# A minibinder against a Bacillales acetyltransferase

Target acetyltransferase: MLIDTNEKLIRTERLFMRKPSIEDIDEFYEIVKNNEVDKWLAVSRGMSREEAEQYVGKLIEHWNQNGFGVWLVFNTTTGEMMGHCGLRYIDGTKDVEIMYLLDLKFWGNGYATEAAQAAIQYAFHTMKINRLIARIRSANDKSKNVLEKSGFKYTQDVNHEGHQLSYYECKEFIIR

Starting minibinder: QIRDLEVRVRLFEDDDNKYYIFYVYTTDEDGNITYYFAYYDADEIDSEEAIDAAAAALAARFRQLQ

Structure prediction before any mutation:
Amino acid sequence: MLIDTNEKLIRTERLFMRKPSIEDIDEFYEIVKNNEVDKWLAVSRGMSREEAEQYVGKLIEHWNQNGFGVWLVFNTTTGEMMGHCGLRYIDGTKDVEIMYLLDLKFWGNGYATEAAQAAIQYAFHTMKINRLIARIRSANDKSKNVLEKSGFKYTQDVNHEGHQLSYYECKEFIIR
Amino acid sequence: QIRDLEVRVRLFEDDDNKYYIFYVYTTDEDGNITYYFAYYDADEIDSEEAIDAAAAALAARFRQLQ
Repeated sequence: MLIDTNEKLIRTERLFMRKPSIEDIDEFYEIVKNNEVDKWLAVSRGMSREEAEQYVGKLIEHWNQNGFGVWLVFNTTTGEMMGHCGLRYIDGTKDVEIMYLLDLKFWGNGYATEAAQAAIQYAFHTMKINRLIARIRSANDKSKNVLEKSGFKYTQDVNHEGHQLSYYECKEFIIR
Repeated sequence: QIRDLEVRVRLFEDDDNKYYIFYVYTTDEDGNITYYFAYYDADEIDSEEAIDAAAAALAARFRQLQ
């Protein structure tokens, strides 16, 4: 049985988003090996090359199994990989969460919000779901701003494996 | 490719903020999607005429990029 994955590429005004492949691991590793980039995520240190390879492998597997997943995000003008943004199931549930991480040097330009909006619209209009979850470290003010600009509302805090996470929810609500 | 170029509008509102997100998209024959967005604070959009004007501006900008 083959899962239909025809919608593999997303473009926005400044971004190009596509499914990850094995050939992306080295460039992705350059982004996630930096401790400063990862200090606001669940990982308290940068990833090793092997961890980045395993992580990219899980992203690819999610796409293959479910027909949706997390995209790599590129700048359309320079072609530079900026990070990743997309959707995945929360383990053990049917809830879909948004996740994103861009390299620190791209912060403060609205890129994360632009990528998140594309992922949200894909979820609502292509996947036909009506609710998304986001989970961030409670101290991560930058991600909070992206979520709020993307229409997410805070719901609760949860301690998860020793980390204080804030949960957010976005529901589809169209007036036209 | 020819799709209806319909601009859609979402209102996002929390306790402290209210704003509109306008978006339009196309899908090509290979399933690739192109999105374009515009954001407005709620005080910039106070009527149906303002909604229509913002939608028309986004549609025009999107056509220029095609």

The site comprised an N-terminal loop of the target (Leu9 to Glu13), a helix bearing Gln117, Gln121 and His125, a patch around Lys149, and the C-terminal Ile175 and Arg176. The 66-residue binder laid three strands across it, pairing the third with the loop and the first with the C-terminus, while its helix supplied salt bridges.

All structures and outcomes here are computed predictions, unsupported by experiment. Each mutant was built on the current lead and compared with it, and its swaps were kept only if it took over.

## L11K and I33V

Binder Leu11 rested against target Ile175, while binder Ile33 paired with the target loop and touched Tyr122 on the target helix. Predicted affinity was about unchanged. Lys11 kept its contact, and Val33 lost the tyrosine but retained the backbone hydrogen bonds, which may have mattered more.

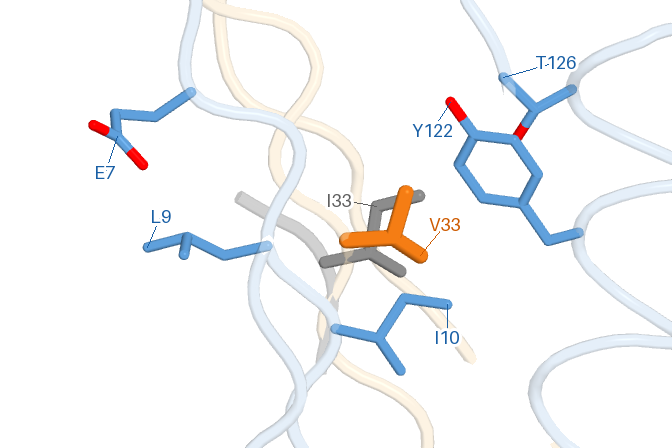
I33V (old side chain gray, new orange) beside target Leu9, Ile10 and Tyr122 (blue). Here and below, any dashes link polar atoms that lie close in one sampled model; the text goes by what most predictions agree on, which may be fewer bonds.

## R8N, Y35K and I51Q

Binder Arg8 grazed target His125, binder Tyr35 covered target Ile10, Ala118 and Gln121, and binder Ile51 met target Arg176. The calculation disfavored the mutant. No reliable binding mode emerged; a charge in the partly nonpolar site of Tyr35 is one possible cause.

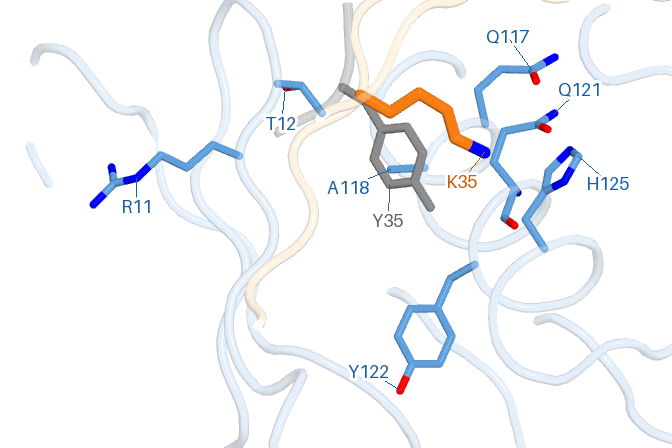
Y35K, overlaid on the earlier pose, near target Ala118, Gln121 and Tyr122.

## F12L and I21L

Binder Phe12 lay against target Ser150 and Gly151, and binder Ile21 against target Gln117. A predicted gain made this mutant the current lead. The leucines kept the Gly151 and Gln117 contacts, but others were lost, so the contacts do not explain the improvement.

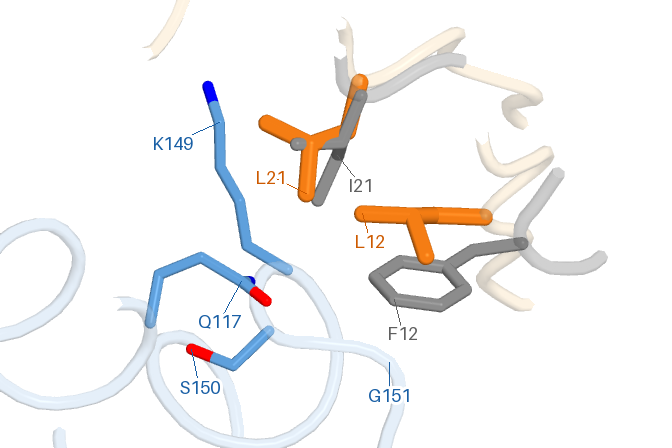
F12L and I21L with target Gln117, Ser150 and Gly151.

## E13K, N32F and E48Q

Binder Asn32 hydrogen-bonded to the backbone of target Leu9, while binder Glu13 and Glu48 brushed target Lys153 and Arg176, respectively. Predicted affinity fell. Phe32 could not make that bond, and binder Ile51 and Asp52 released Arg176. Removing acids near basic target residues may also have hurt.

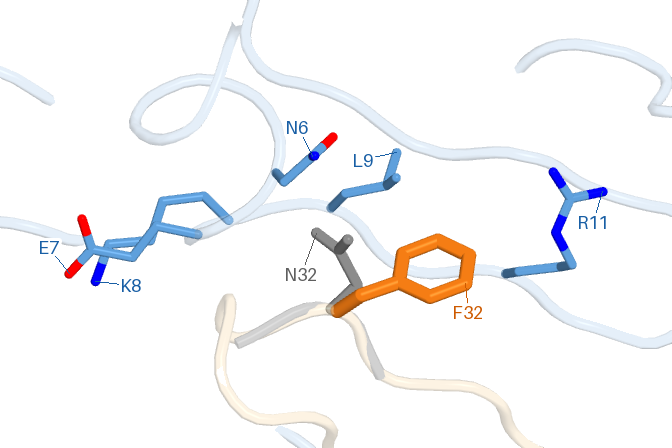
N32F beside target Lys8, Leu9 and Arg11.

## R8N, Y35V and I51W

In the current lead, Arg8 hydrogen-bonded to target His125, Tyr35 spanned the target's loop and helix, and Ile51 touched target Arg176. The mutant was more likely to bind, by the model, and all three swaps were kept. Binder Trp51 reached target Ile175 as well as Arg176, while Asn8 made little contact. The smaller Val35 kept its backbone pairing and perhaps made room for binder Tyr25, which settled against target Gln121 and Tyr122. No swap can be credited alone.

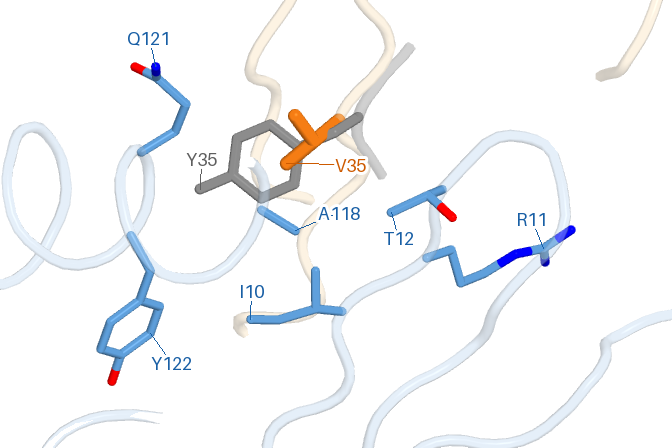
Y35V among target Ile10, Arg11, Ala118 and Gln121.

## I33F and V35N

Both binder residues paired with the target loop, Ile33 also touching target Ile10 and Tyr122, and Val35 target Ala118. The result was a predicted loss. The pairing survived, but Phe33 reached target Gln121 as binder Tyr25 lost it. Crowding, or a polar Asn35 against alanine, may have been responsible.

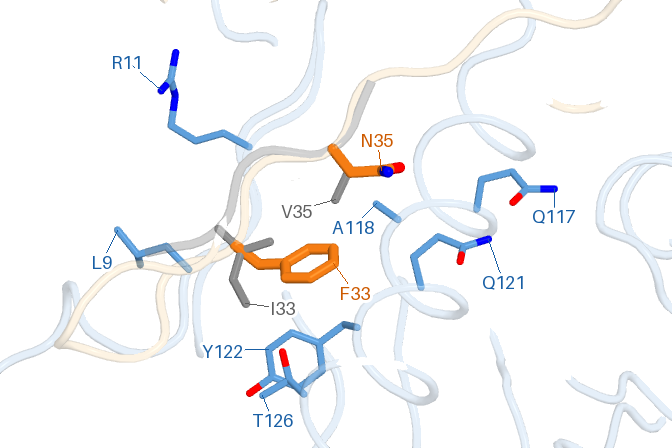
I33F and V35N near target Ala118, Gln121 and Tyr122.

## R10K and L11V

Binder Arg10 lay along target Phe124 and Ile174 and hydrogen-bonded to the target backbone at Lys171; binder Leu11 met target Ile175. Predicted affinity decreased. Both replacements made only glancing contacts, and binder Val9 lost contacts with the target's C-terminus, suggesting a loosened first strand.

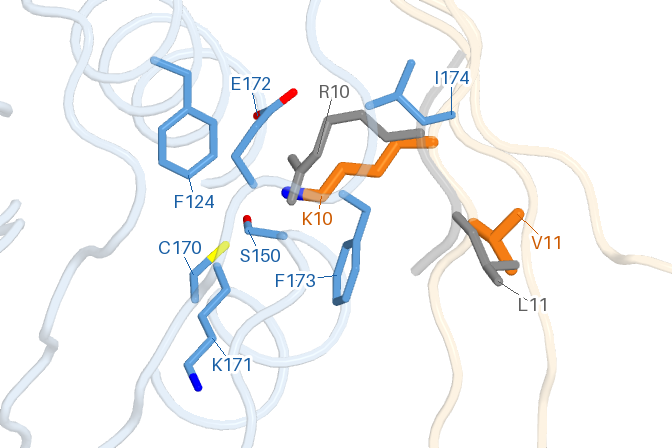
R10K and L11V with target Phe124, Lys171 and Ile174.

## Y20F and F37G

Binder Tyr20 touched target Ile175, and binder Phe37 covered target Glu114 and Gln117. A large predicted loss followed. Phe20 preserved its contact, whereas Gly37 made no lasting one. Glycine seems the likelier cause, since it removes a broad surface and tends to destabilize strands.

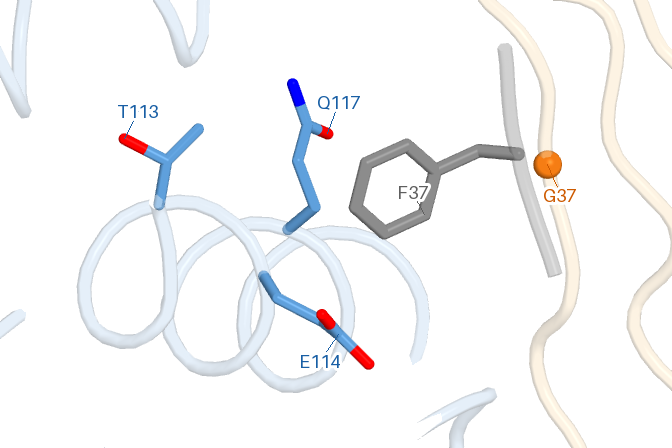
F37G opposite target Thr113, Glu114 and Gln117.

## L12N, Y25L and G31Y

Binder Leu12 met target Gly151, and binder Gly31 skimmed the target loop. Binder Tyr25 contacted target Gln121, Tyr122 and His125 and hydrogen-bonded to Thr126. By the model, this mutant was less likely to bind. Asn12 kept its contact and Tyr31 added little, while Leu25 lost Tyr122 and the hydrogen bond, a plausible cost.

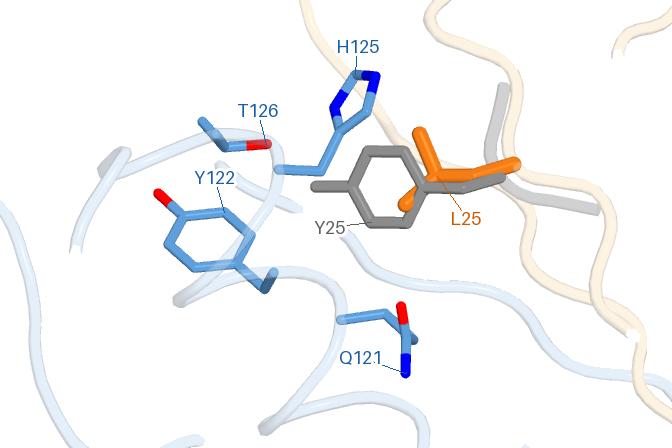
Y25L beside target Gln121, Tyr122, His125 and Thr126.

## R10Q and I33Q

Binder Arg10 engaged the target's C-terminal segment, and binder Ile33 its N-terminal loop. Predicted affinity fell sharply. The binder could no longer be placed with confidence, perhaps because both edges of its sheet were weakened at once.

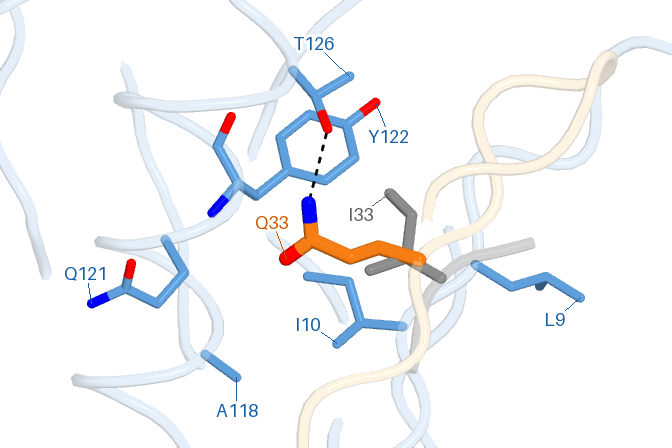
I33Q with target Leu9, Ile10 and Tyr122.

## V35I and Y39R

Binder Val35 touched target Ala118; binder Tyr39 contacted target Thr113 and hydrogen-bonded to target Gln117 and the Lys149 backbone. The calculation showed no clear preference, so the current lead stayed. Ile35 added target Ile10, while Arg39 lost the hydrogen bonds, changes that may have offset each other.

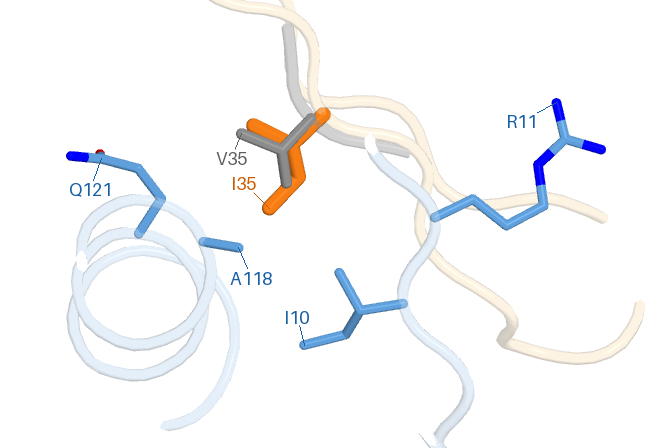
V35I near target Ile10, Arg11 and Ala118.

## L21E and Y36Q

Binder Leu21 leaned on target Gln117, and binder Tyr36 on target Thr12 and Glu13. Predicted affinity held roughly level, and neither swap was kept. Glu21 formed a hydrogen bond with Gln117, possibly compensating for lost packing, including that between position 36 and Thr12.

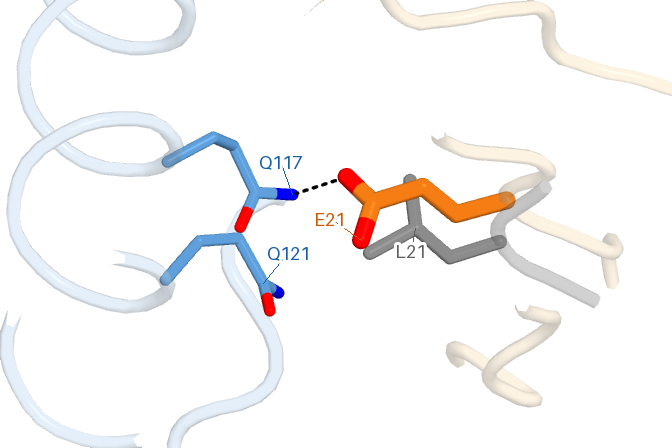
L21E beside target Gln117 and Gln121.

## Y39F and R61D

Binder Tyr39 hydrogen-bonded to target Gln117 and Lys149, and binder Arg61 formed a salt bridge with target Glu13. The mutant was strongly disfavored by the calculation, and its placement was uncertain. Asp61 would presumably repel the glutamate, and Phe39 lacked the hydroxyl; either could have contributed.

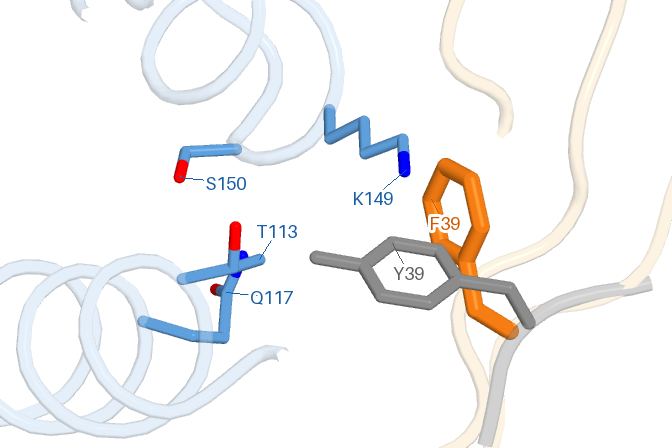
Y39F, overlaid on the earlier pose, near target Thr113, Gln117 and Lys149.

## Y25K and R61W

Binder Tyr25 sat on the target helix, while binder Arg61 paired with target Glu13. Predicted affinity decreased steeply. No dependable complex was modelled, plausibly because an aromatic contact and a salt bridge were removed together.

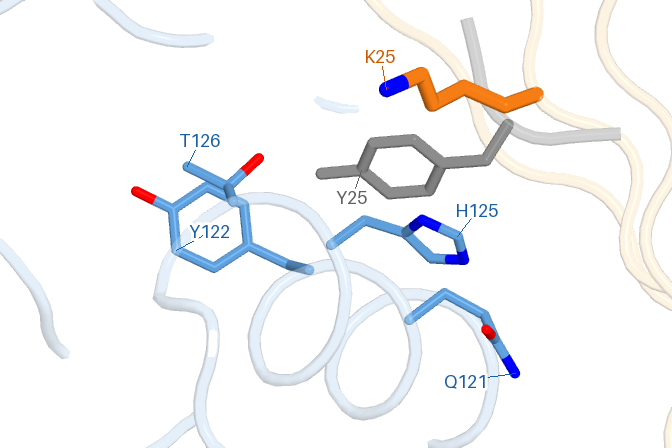
Y25K, overlaid on the earlier pose, near target Gln121, Tyr122 and His125.

## I33V and L58A

Binder Ile33 touched target Ile10 and Tyr122, whereas Leu58 in the binder helix had no lasting target contact. The calculation favored the mutant, which became the current lead. Val33 kept the same partners, Ala58 stayed off the interface, and binder Phe37 gained target Ala118. With other contacts lost, and no predicted gain from I33V in its earlier pairing, the cause remained unclear.

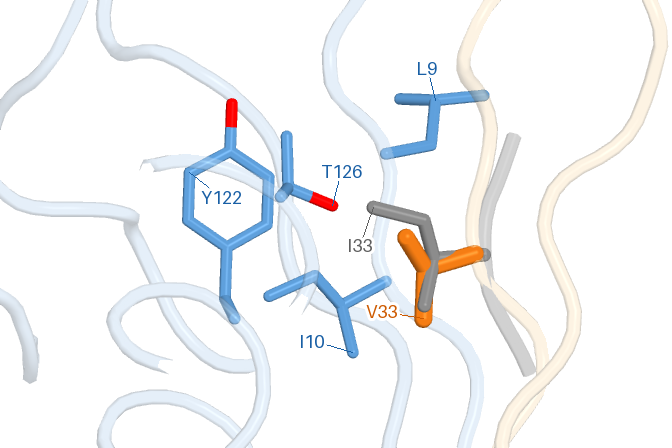
I33V with target Leu9, Ile10 and Tyr122.

## L12Y and V35T

Binder Leu12 now only skimmed the target's Lys149 patch, and binder Val35 paired with target Arg11 and touched Thr12. The swaps brought a predicted loss, even though Tyr12 and Thr35 formed hydrogen bonds to target Gln117 and Gln121, respectively. Losses elsewhere, including binder Val9 against target Ile175, may have outweighed them.

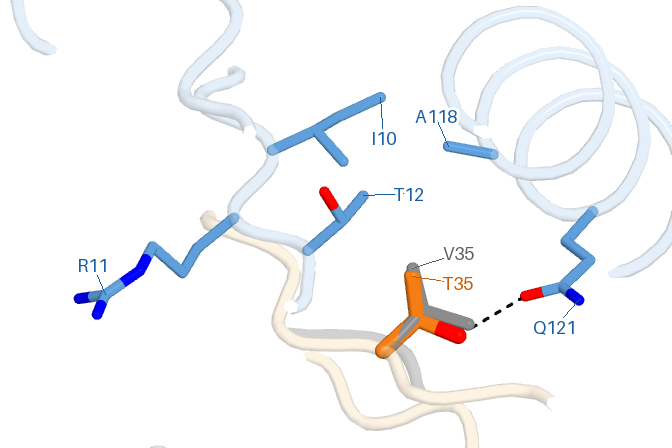
V35T among target Arg11, Thr12, Ala118 and Gln121.

## N8D, R10K and T34Q

Binder Asn8 and Thr34 made only light contacts, while binder Arg10 held target Ile174 and the Lys171 backbone. The model made this mutant far less likely to bind. Asp8, Lys10 and Gln34 found target His125, Phe173 and Arg11, respectively, but binder Val9 lost its backbone pairing with target Ile175. Both mutants containing R10K thus disturbed Val9, suggesting that lysine could not stand in for arginine.

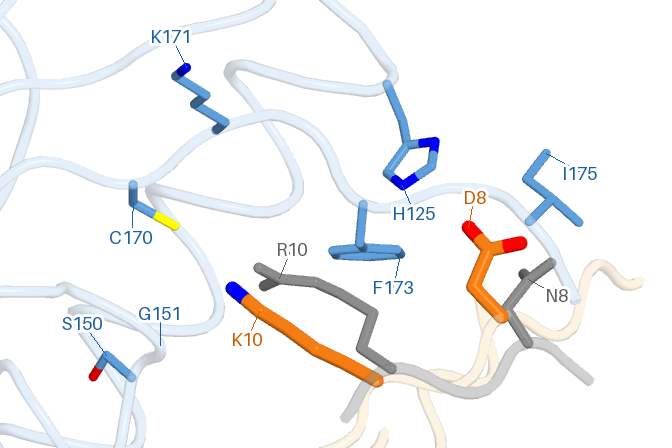
R10K and N8D near target His125, Lys171 and Phe173.

## Y23S and T34S

Binder Tyr23 hydrogen-bonded to target Gln121 and His125, and binder Thr34 grazed target Arg11. Predicted affinity rose, and both swaps were kept. Neither serine made much contact, but binder Asn8 took over the bonds to Gln121 and His125, perhaps using space vacated by the ring.

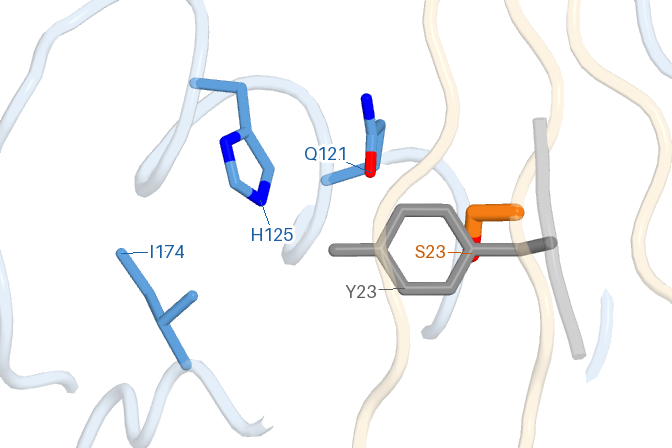
Y23S beside target Gln121, His125 and Ile174.

## The resulting design

The best design carried R8N, F12L, I21L, Y23S, I33V, T34S, Y35V, I51W and L58A. It showed a large predicted gain over the start and a confidently modelled interface.

Final sequence: QIRDLEVNVRLLEDDDNKYYLFSVYTTDEDGNVSVYFAYYDADEIDSEEAWDAAAAAAAARFRQLQ

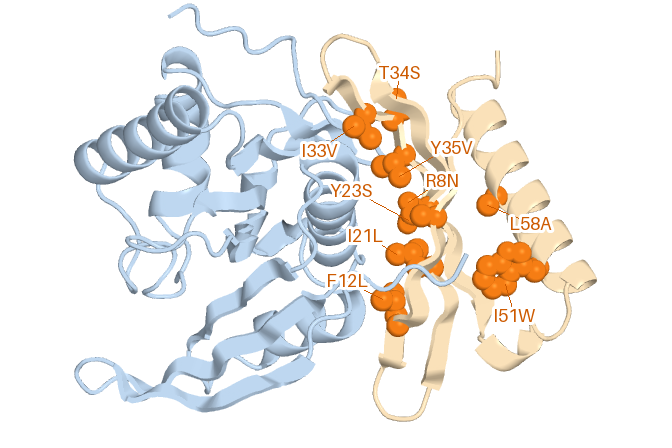
The final complex, with the target pale blue, the binder pale orange and side chains changed from the start as orange spheres.

## What this target wants

The predictions favor a binder strand paired with target Leu9 and Arg11, with compact nonpolar side chains at binder positions 33 and 35 and a hydrogen-bonding Asn32. Across the target helix they favor binder aromatics Tyr25, Phe37 and Tyr39, along with a small residue at 23 and Asn8 bonding to target Gln121 and His125.

At the margins, the favored binder covers target Ile175 with Tyr20 and Trp51, and uses Glu48 and Arg61 to complement target Arg176 and Glu13. It also retains Arg10, which ended up bonded to target Gln117 and the Ser150 backbone.

The calculation disfavored mutants that replaced binder Arg10, Tyr25, Phe37 or Arg61, put polar residues at 33 or 35, or enlarged 33 to phenylalanine. Because swaps always came in groups, these preferences for single positions remain inferences.